The target is small ribosomal subunit protein bS20 from Calditrichota: MAHHQSALKRIRTSEKKRQVNRQNKSKLHTLTKAVRIAESKEDGQNALNRIIPFLDKLASNNVIHKNKASNQKSRLTKHVNQLS

The starting antibody Fv, numbered sequentially along each chain: VH: QVQLQESGPGLVAPSQSLSITCTVSGFSLTIRSVNWVRQPPGKGLEWLGMIKSSGSTNYNSALKSRLSISKDNSKSQVFLKMNSLHTDDTARYYCARYVIGIMEYWGQGTTLTVSS VL: DIVLTQSPASLSASVGETVTITCRASGNINDELAWYQQKQGKSPQLLVYYAEMLGDGVPSRFSGSGSGTQYSLKINSLQPEDFGSYYCQHNDGTSSTFGGGTKLEIK

Folding the sequences together gives this model.
Amino acid sequence: MAHHQSALKRIRTSEKKRQVNRQNKSKLHTLTKAVRIAESKEDGQNALNRIIPFLDKLASNNVIHKNKASNQKSRLTKHVNQLS
Amino acid sequence: QVQLQESGPGLVAPSQSLSITCTVSGFSLTIRSVNWVRQPPGKGLEWLGMIKSSGSTNYNSALKSRLSISKDNSKSQVFLKMNSLHTDDTARYYCARYVIGIMEYWGQGTTLTVSS
Amino acid sequence: DIVLTQSPASLSASVGETVTITCRASGNINDELAWYQQKQGKSPQLLVYYAEMLGDGVPSRFSGSGSGTQYSLKINSLQPEDFGSYYCQHNDGTSSTFGGGTKLEIK
Repeated sequence: MAHHQSALKRIRTSEKKRQVNRQNKSKLHTLTKAVRIAESKEDGQNALNRIIPFLDKLASNNVIHKNKASNQKSRLTKHVNQLS
Repeated sequence: QVQLQESGPGLVAPSQSLSITCTVSGFSLTIRSVNWVRQPPGKGLEWLGMIKSSGSTNYNSALKSRLSISKDNSKSQVFLKMNSLHTDDTARYYCARYVIGIMEYWGQGTTLTVSS
Repeated sequence: DIVLTQSPASLSASVGETVTITCRASGNINDELAWYQQKQGKSPQLLVYYAEMLGDGVPSRFSGSGSGTQYSLKINSLQPEDFGSYYCQHNDGTSSTFGGGTKLEIK
């Protein structure tokens, strides 16, 4: 019986972690889209200012690999630098 | 609403030239780039080239000597021209809006047949 | 010049199955990889960009993964509307290339 209750606790904990992961991926998607749809350097820079700290946070918490965070920051920054 | 529409001649003889027009709406060619992609019947996708918001162009190196991409920002039109057509140039030709490495919006495509 | 090699070239699967399509790059592409779906007679449609990001409105049964030179598209719980051709694509800012495609047929 104690073995069964421990298994139930692990199931509920795993669902909470999956929900947080889905929220992080949804936020990452929204912030990435904001950079993609920007039509001026000012709007693009504002969008970068929101996503760069979030990518750094995800990397420091091991939600994404630091190399993936770095690749994303570089690509999005280069795009914004080309806007007028 | 972002839209792209290709129009072209449909049928062209070998050794002649192709001119296809991509008409866009819902975005400005002074802000976004457009790519050209073709697909021969039953085959895969082949990138032809792009024109950037600045007017700068890049081309598929294998086809570069025969391709020219230009645009008219005020008419919201991008033009693909290809010289010295071969029967191997028979394909569906697409234009697509490019943003940050991807082509999110595509036209319906227009078919070119190169035949005697 | 980056070459993308897709496999398999064709694939048959039943509704409800999970399938995986792979794309290998001839050199490191740093997650600069997109996946497109093309249904017969239609234009390609974006599924995945930057290796793992879902496009707008794309069902969550699609997922991308990979890094470096090895990338995959996974389709969980295959639906009848998922059959068609799938292409990976790399763009380095000056040129673009597509994989050879994978034709997915429903048994």

All structures and outcomes here are computed rather than measured, so read each binding effect as a prediction.

Problem: Is heavy-chain R32→Y, in CDR-H1, favourable or unfavourable for binding?

Solution: Unfavourable, by prediction. The arginine hydrogen bonds to the backbone of target R36, I37 and A38, where a helix ends. The tyrosine design has no reliable pose, but a rigid, neutral ring probably cannot replace a flexible, charged hydrogen-bond donor. R32 stays.

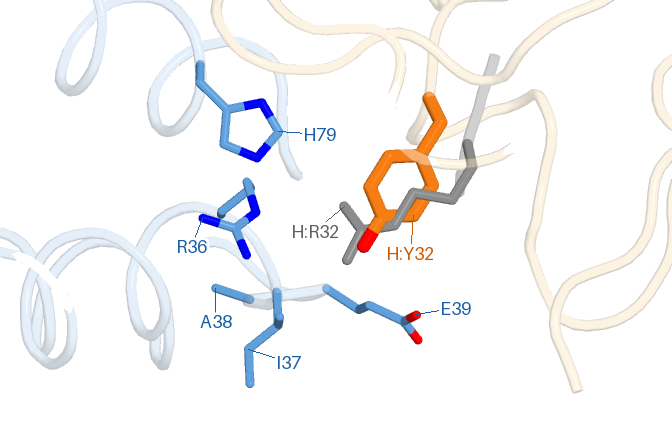
Heavy-chain R32→Y near target R36, I37, A38 and E39, with the old side chain in gray, the new one in orange and target residues in blue. Throughout, dashed lines are the polar contacts of just the one model drawn; a bond that most other predictions lack is treated as absent in the text.

Problem: How is binding affected by light-chain D31→E, in CDR-L1?

Solution: Negatively, and the predicted loss is large. D31 forms a salt bridge with target K68. Glutamate keeps the charge but adds a methylene, and the complex can no longer be placed with confidence. Length seems to matter as well as charge, so D31 is kept.

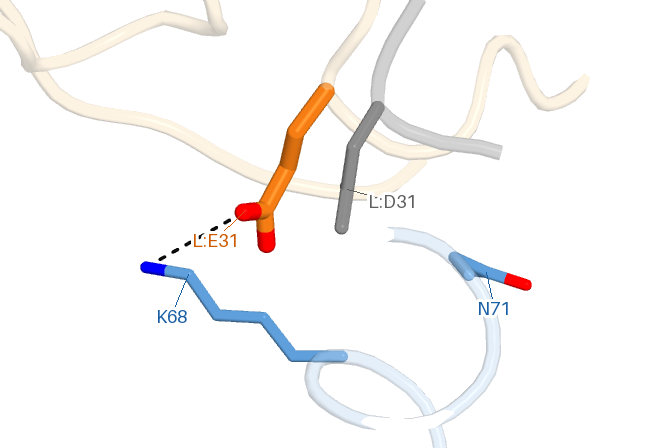
Light-chain D31→E with target K68 and N71.

Problem: Heavy-chain G101→Q, in CDR-H3, would impair recognition of the target. True?

Solution: True, recognition is predicted to suffer. G101 makes no lasting contact with the target, and the glutamine design has no dependable pose, so contacts do not explain the loss. The loop may need glycine's small size or backbone freedom. G101 remains.

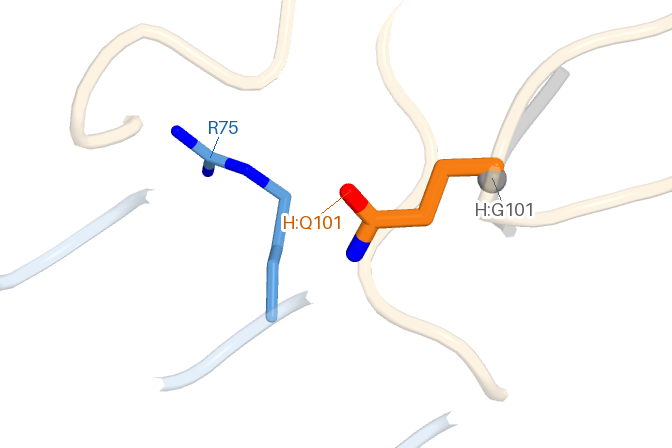
Heavy-chain G101→Q with target R75.

Problem: Is heavy-chain I102→Y, in CDR-H3, likely to make the binder stickier toward the target?

Solution: No, it is predicted to be far less sticky. I102 only grazes target R36, and with tyrosine the binding arrangement becomes uncertain. A large aromatic ring may not fit this part of the loop. The mutation is dropped.

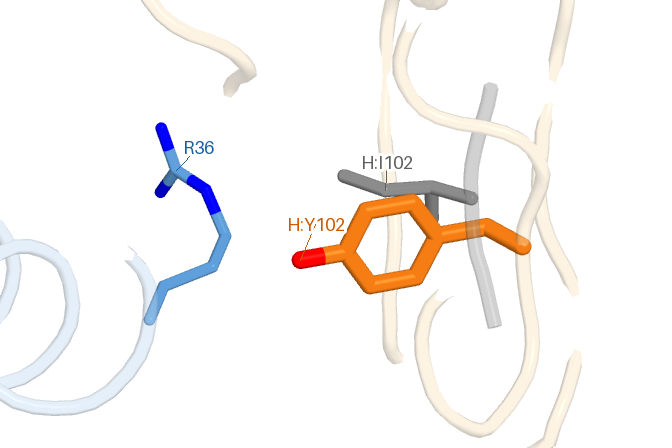
Heavy-chain I102→Y with target R36.

Problem: Which label suits heavy-chain R32→Q: beneficial, detrimental or neutral?

Solution: Detrimental, and strongly so in the prediction. Glutamine can donate hydrogen bonds, yet no trustworthy pose emerges to replace arginine's hold on the backbone of target R36, I37 and A38. Taken with the tyrosine result, this suggests a need for arginine's reach and positive charge, which suit the exposed carbonyls at a helix end. The starting sequence is still the best design so far.

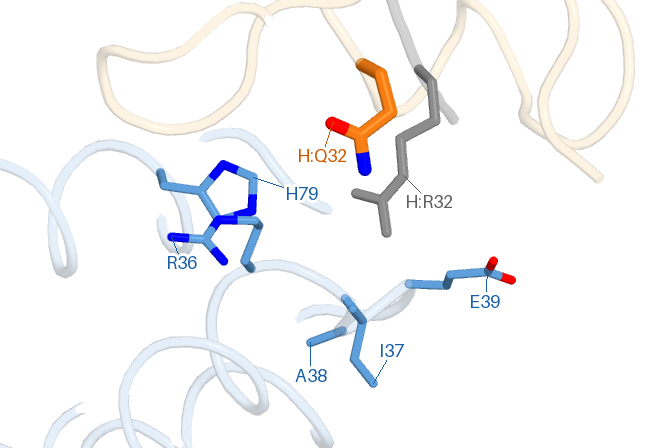
Heavy-chain R32→Q with target R36, I37, A38 and E39.

Problem: Is heavy-chain I100→S, in CDR-H3, a gain or a loss for binding?

Solution: Seemingly a gain, and a large one as modelled. Isoleucine lies against target R36, R75 and H79, whereas serine touches only H79. Elsewhere, light-chain D31 gains a hydrogen bond to target N71. A bulky hydrophobic group may sit poorly between these arginines, and a small polar one may let the rest of the interface settle. S100 is carried forward in the best design so far.

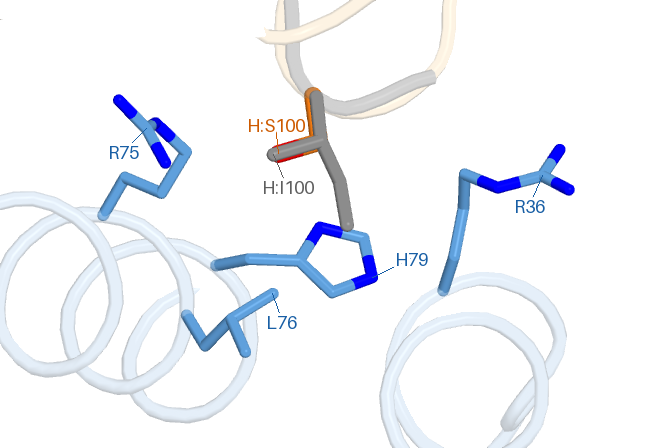
Heavy-chain I100→S with target R36, R75, L76 and H79.

Problem: Is heavy-chain I102→V favourable or unfavourable for binding?

Solution: Unfavourable, according to the prediction. Valine is a carbon smaller and brushes target R36 just as lightly as isoleucine. Other contacts even appear: heavy-chain R32 bonds to the backbone of target R36, while light-chain Y49 and Y50 meet target T32 and Q72, respectively. These changes do not account for the loss. I102 stays.

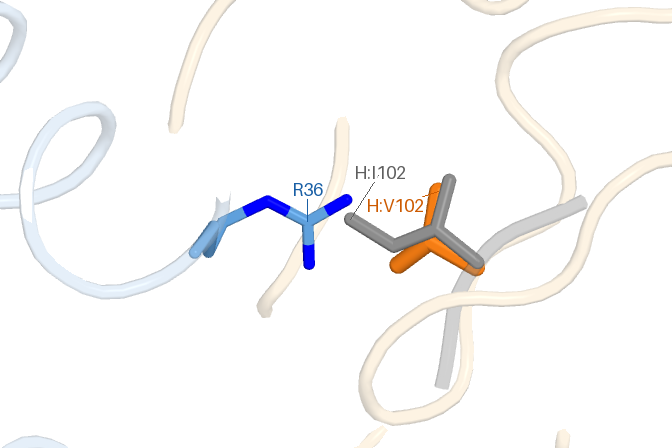
Heavy-chain I102→V with target R36.

Problem: How is binding affected by heavy-chain E104→D, in CDR-H3?

Solution: Negatively, with a steep predicted drop. E104 makes a salt bridge with target R36, and the aspartate design cannot be positioned reliably. The shorter acid probably struggles to reach the arginine. E104 is retained.

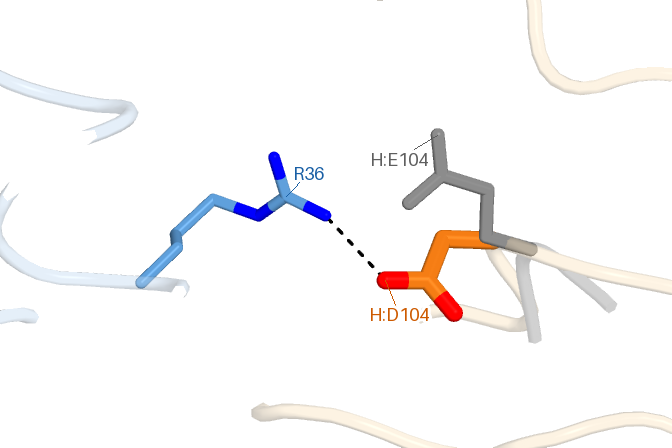
Heavy-chain E104→D with target R36.

Problem: Light-chain Y49→P, in the framework beside CDR-L2, would impair recognition of the target. True?

Solution: True, predicted recognition is badly impaired. In the best design so far, Y49 only skims target H29, T32 and R36, yet proline leaves no convincing pose. It removes both the aromatic ring and a backbone hydrogen-bond donor, which may distort the strand leading into CDR-L2. Y49 stays.

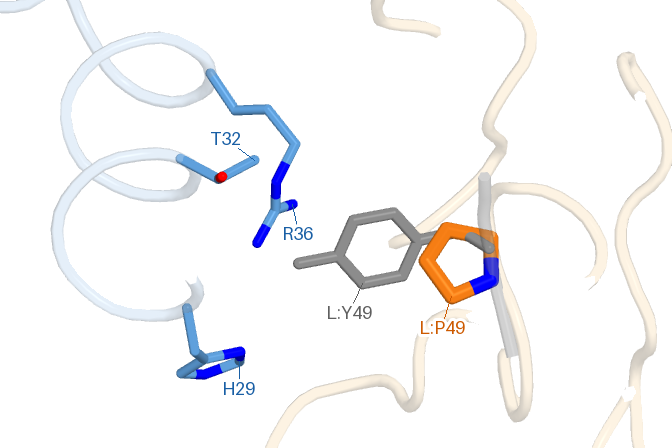
Light-chain Y49→P with target H29, T32 and R36.

Problem: Is light-chain Y50→H, in CDR-L2, likely to make the binder stickier?

Solution: No, it is expected to be much less sticky. Tyrosine rests against target T32 and R75. Histidine keeps R75 but trades T32 for packing and a hydrogen bond with target Q72. Light-chain Y49 picks up T32, and light-chain D56 gains a hydrogen bond to target H29. The added polar contacts apparently cannot make up for tyrosine's broader ring, so Y50 is kept.

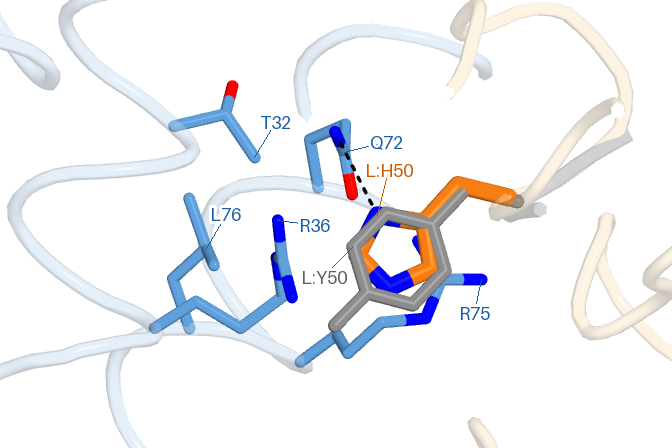
Light-chain Y50→H with target T32, Q72, R75 and L76.

Problem: Is heavy-chain M103→L, in CDR-H3, beneficial, detrimental or neutral?

Solution: Beneficial, as computed. Neither side chain makes steady contact with the target. With leucine, however, heavy-chain I102 packs against target R36, light-chain Y49 hydrogen bonds to that same arginine, and light-chain Y50 reaches target L76. The branched, less flexible leucine may help indirectly by steadying the loop. L103 joins S100 in the best design so far.

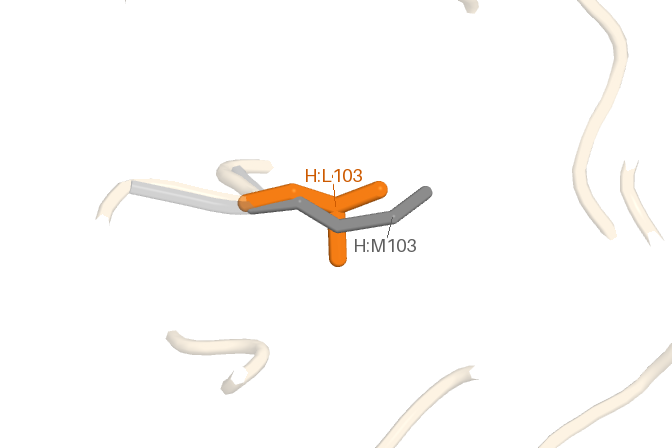
Heavy-chain M103→L, with no target residue close enough to be drawn.

Problem: Would you call light-chain E52→D, in CDR-L2, a gain or a loss for binding?

Solution: Seemingly neither; the prediction is a wash. Both acids form a salt bridge with target K68, perhaps because the flexible lysine can accommodate either length here. Light-chain N30 gains contact with target N71, while light-chain Y49 loses its hydrogen bond to target R36 and light-chain Y50 leaves target L76. With no clear benefit, E52 stays.

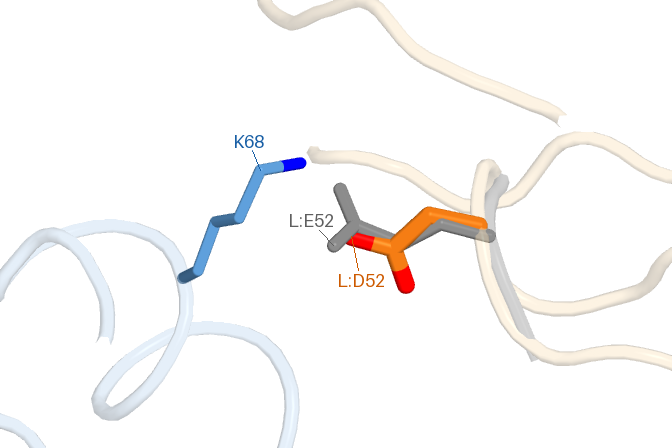
Light-chain E52→D with target K68.

Problem: Is heavy-chain S100→I favourable or unfavourable for binding?

Solution: Unfavourable, by a wide predicted margin. Restoring isoleucine brings back packing with target R36 and R75 alongside H79, and light-chain N30 and Y50 pick up target N71 and Q72, respectively. But the light chain also pays: D31 loses its hydrogen bond to target N71, Y50 leaves target L76, and M53 leaves target T32. Bulk at this heavy-chain position seems to shift how the light chain sits. S100 is kept.

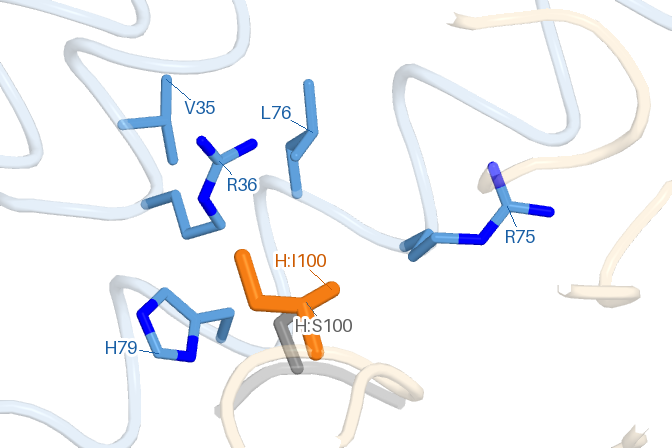
Heavy-chain S100→I with target V35, R36, R75, L76 and H79.

Problem: With heavy-chain L103 in place, how is binding affected by heavy-chain E104→D?

Solution: Negatively, and the computed loss is large. Glutamate forms its salt bridge with target R36, whereas aspartate holds no stable contact with the target. This supports the idea that the acid needs its full length to reach R36. E104 remains.

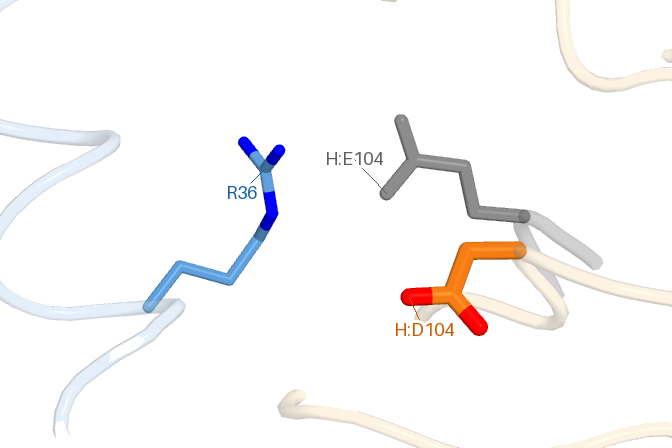
Heavy-chain E104→D with target R36.

Problem: Light-chain D31→G would impair recognition of the target. True?

Solution: True, and the predicted damage is severe. D31 now packs against target K68, forms a salt bridge with it and hydrogen bonds to target N71. Glycine has no side chain for those jobs, and its design yields no reliable pose. Since glutamate also fares poorly, this site appears to want a short acid. D31 stays.

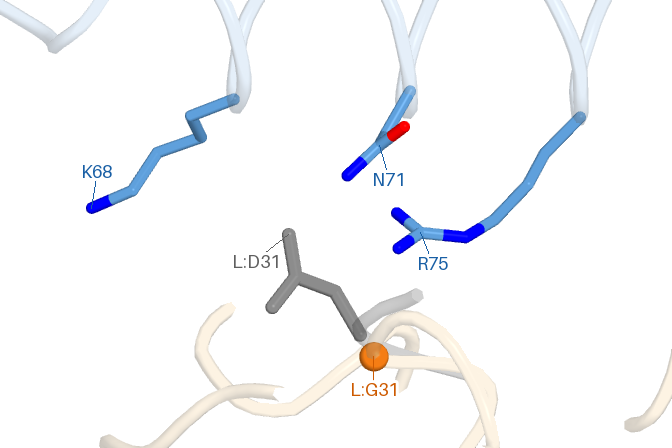
Light-chain D31→G with target K68, N71 and R75.

Problem: Next to heavy-chain L103, is heavy-chain I102→V likely to make the binder stickier?

Solution: No, it is predicted to be less sticky. Both side chains lie against target R36. That arginine gains a hydrogen bond with the backbone of heavy-chain V99 and loses the one with light-chain Y49, a trade that does not clearly explain the result. Isoleucine may simply fit the loop better than the smaller valine or larger tyrosine, and it is retained.

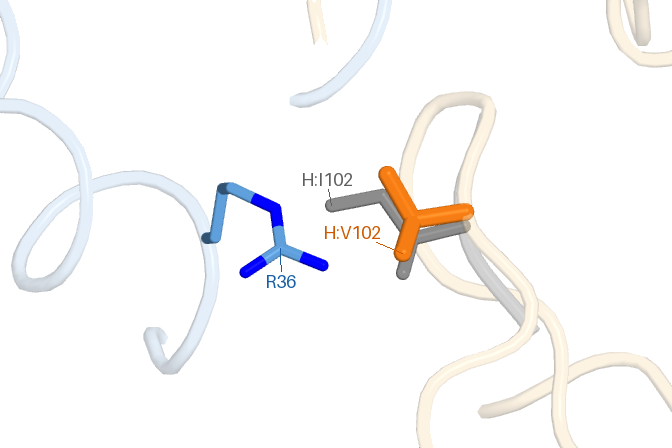
Heavy-chain I102→V with target R36.

Problem: Which label fits light-chain S96→T, in CDR-L3: beneficial, detrimental or neutral?

Solution: Detrimental, with a large predicted loss. Neither residue consistently touches the target. Light-chain Y50 swaps target L76 for Q72, and light-chain Y49 loses its hydrogen bond to target R36. The same contacts vanish with light-chain E52→D at no clear cost, so they are a weak explanation. Threonine's extra methyl may instead crowd the antibody's own packing. S96 stays.

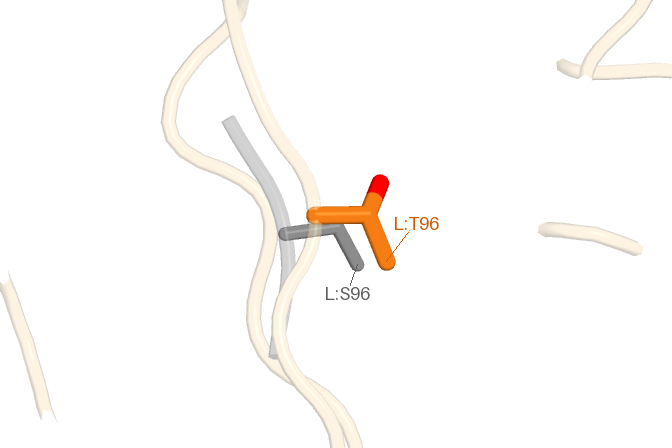
Light-chain S96→T, with no target residue near enough to be shown.

Problem: Is heavy-chain S100→L a gain or a loss for binding?

Solution: Seemingly a loss, and a large one by prediction. Where serine touches only target H79, leucine presses against R36, R75, L76 and H79. Meanwhile, heavy-chain I102 loses its packing with target R36, and light-chain Y50 moves from target L76 to Q72. Like isoleucine, leucine seems to make its own contacts at its neighbours' expense. S100 remains.

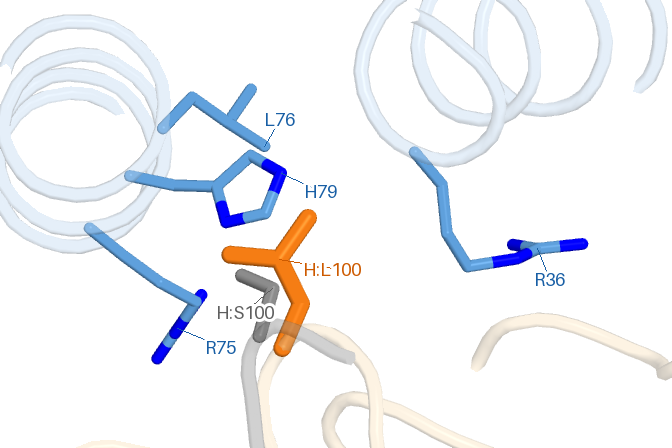
Heavy-chain S100→L with target R36, R75, L76 and H79.

The best design overall carries heavy-chain I100→S and M103→L. Its interface is modelled with confidence, and it is predicted to bind far better than the starting antibody.

Its sequence: VH: QVQLQESGPGLVAPSQSLSITCTVSGFSLTIRSVNWVRQPPGKGLEWLGMIKSSGSTNYNSALKSRLSISKDNSKSQVFLKMNSLHTDDTARYYCARYVSGILEYWGQGTTLTVSS VL: DIVLTQSPASLSASVGETVTITCRASGNINDELAWYQQKQGKSPQLLVYYAEMLGDGVPSRFSGSGSGTQYSLKINSLQPEDFGSYYCQHNDGTSSTFGGGTKLEIK

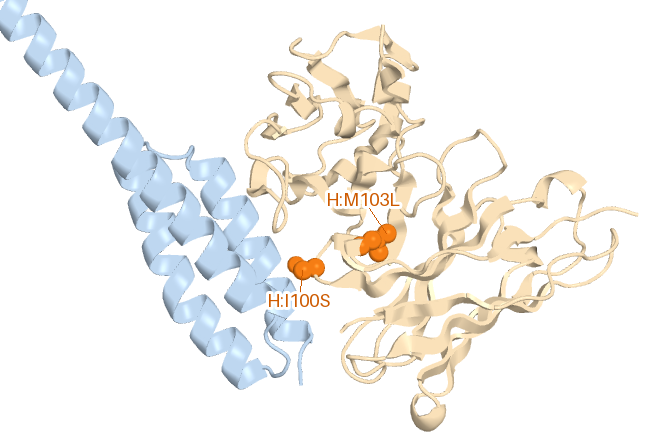
The whole final complex, with the target in pale blue, the binder in pale orange and the side chains changed by heavy-chain I100→S and M103→L as orange spheres.

So what does bS20 want from a binder? On this positively charged, mostly helical surface, the predictions favour acids of suitable length. Target R36 calls for glutamate at heavy-chain 104, while target K68 and N71 call for aspartate at light-chain 31. Light-chain 52 reaches K68 with either acid. Light-chain E32 and D56 add salt bridges to target R75 and K33, respectively, though no mutation tests them.

Around those charges, the predictions favour arginine at heavy-chain 32 to bond with the backbone of target I37 and A38, and tyrosine at light-chain 50 to cover target T32, R75 and L76. Light-chain Y49 and heavy-chain I102 are worth keeping against target R36. Heavy-chain 100 does best with a small polar serine beside target H79. Away from direct contact, the preferred residues are heavy-chain G101 and L103 and light-chain S96.

The predictions argue against bulky hydrophobic side chains at heavy-chain 100, proline at light-chain 49, and resizing light-chain 31 or heavy-chain 102 and 104, even with a chemically similar residue. They also warn against chasing contacts for their own sake: at heavy-chain 100, the side chain that touches the target least gives the best predicted binding.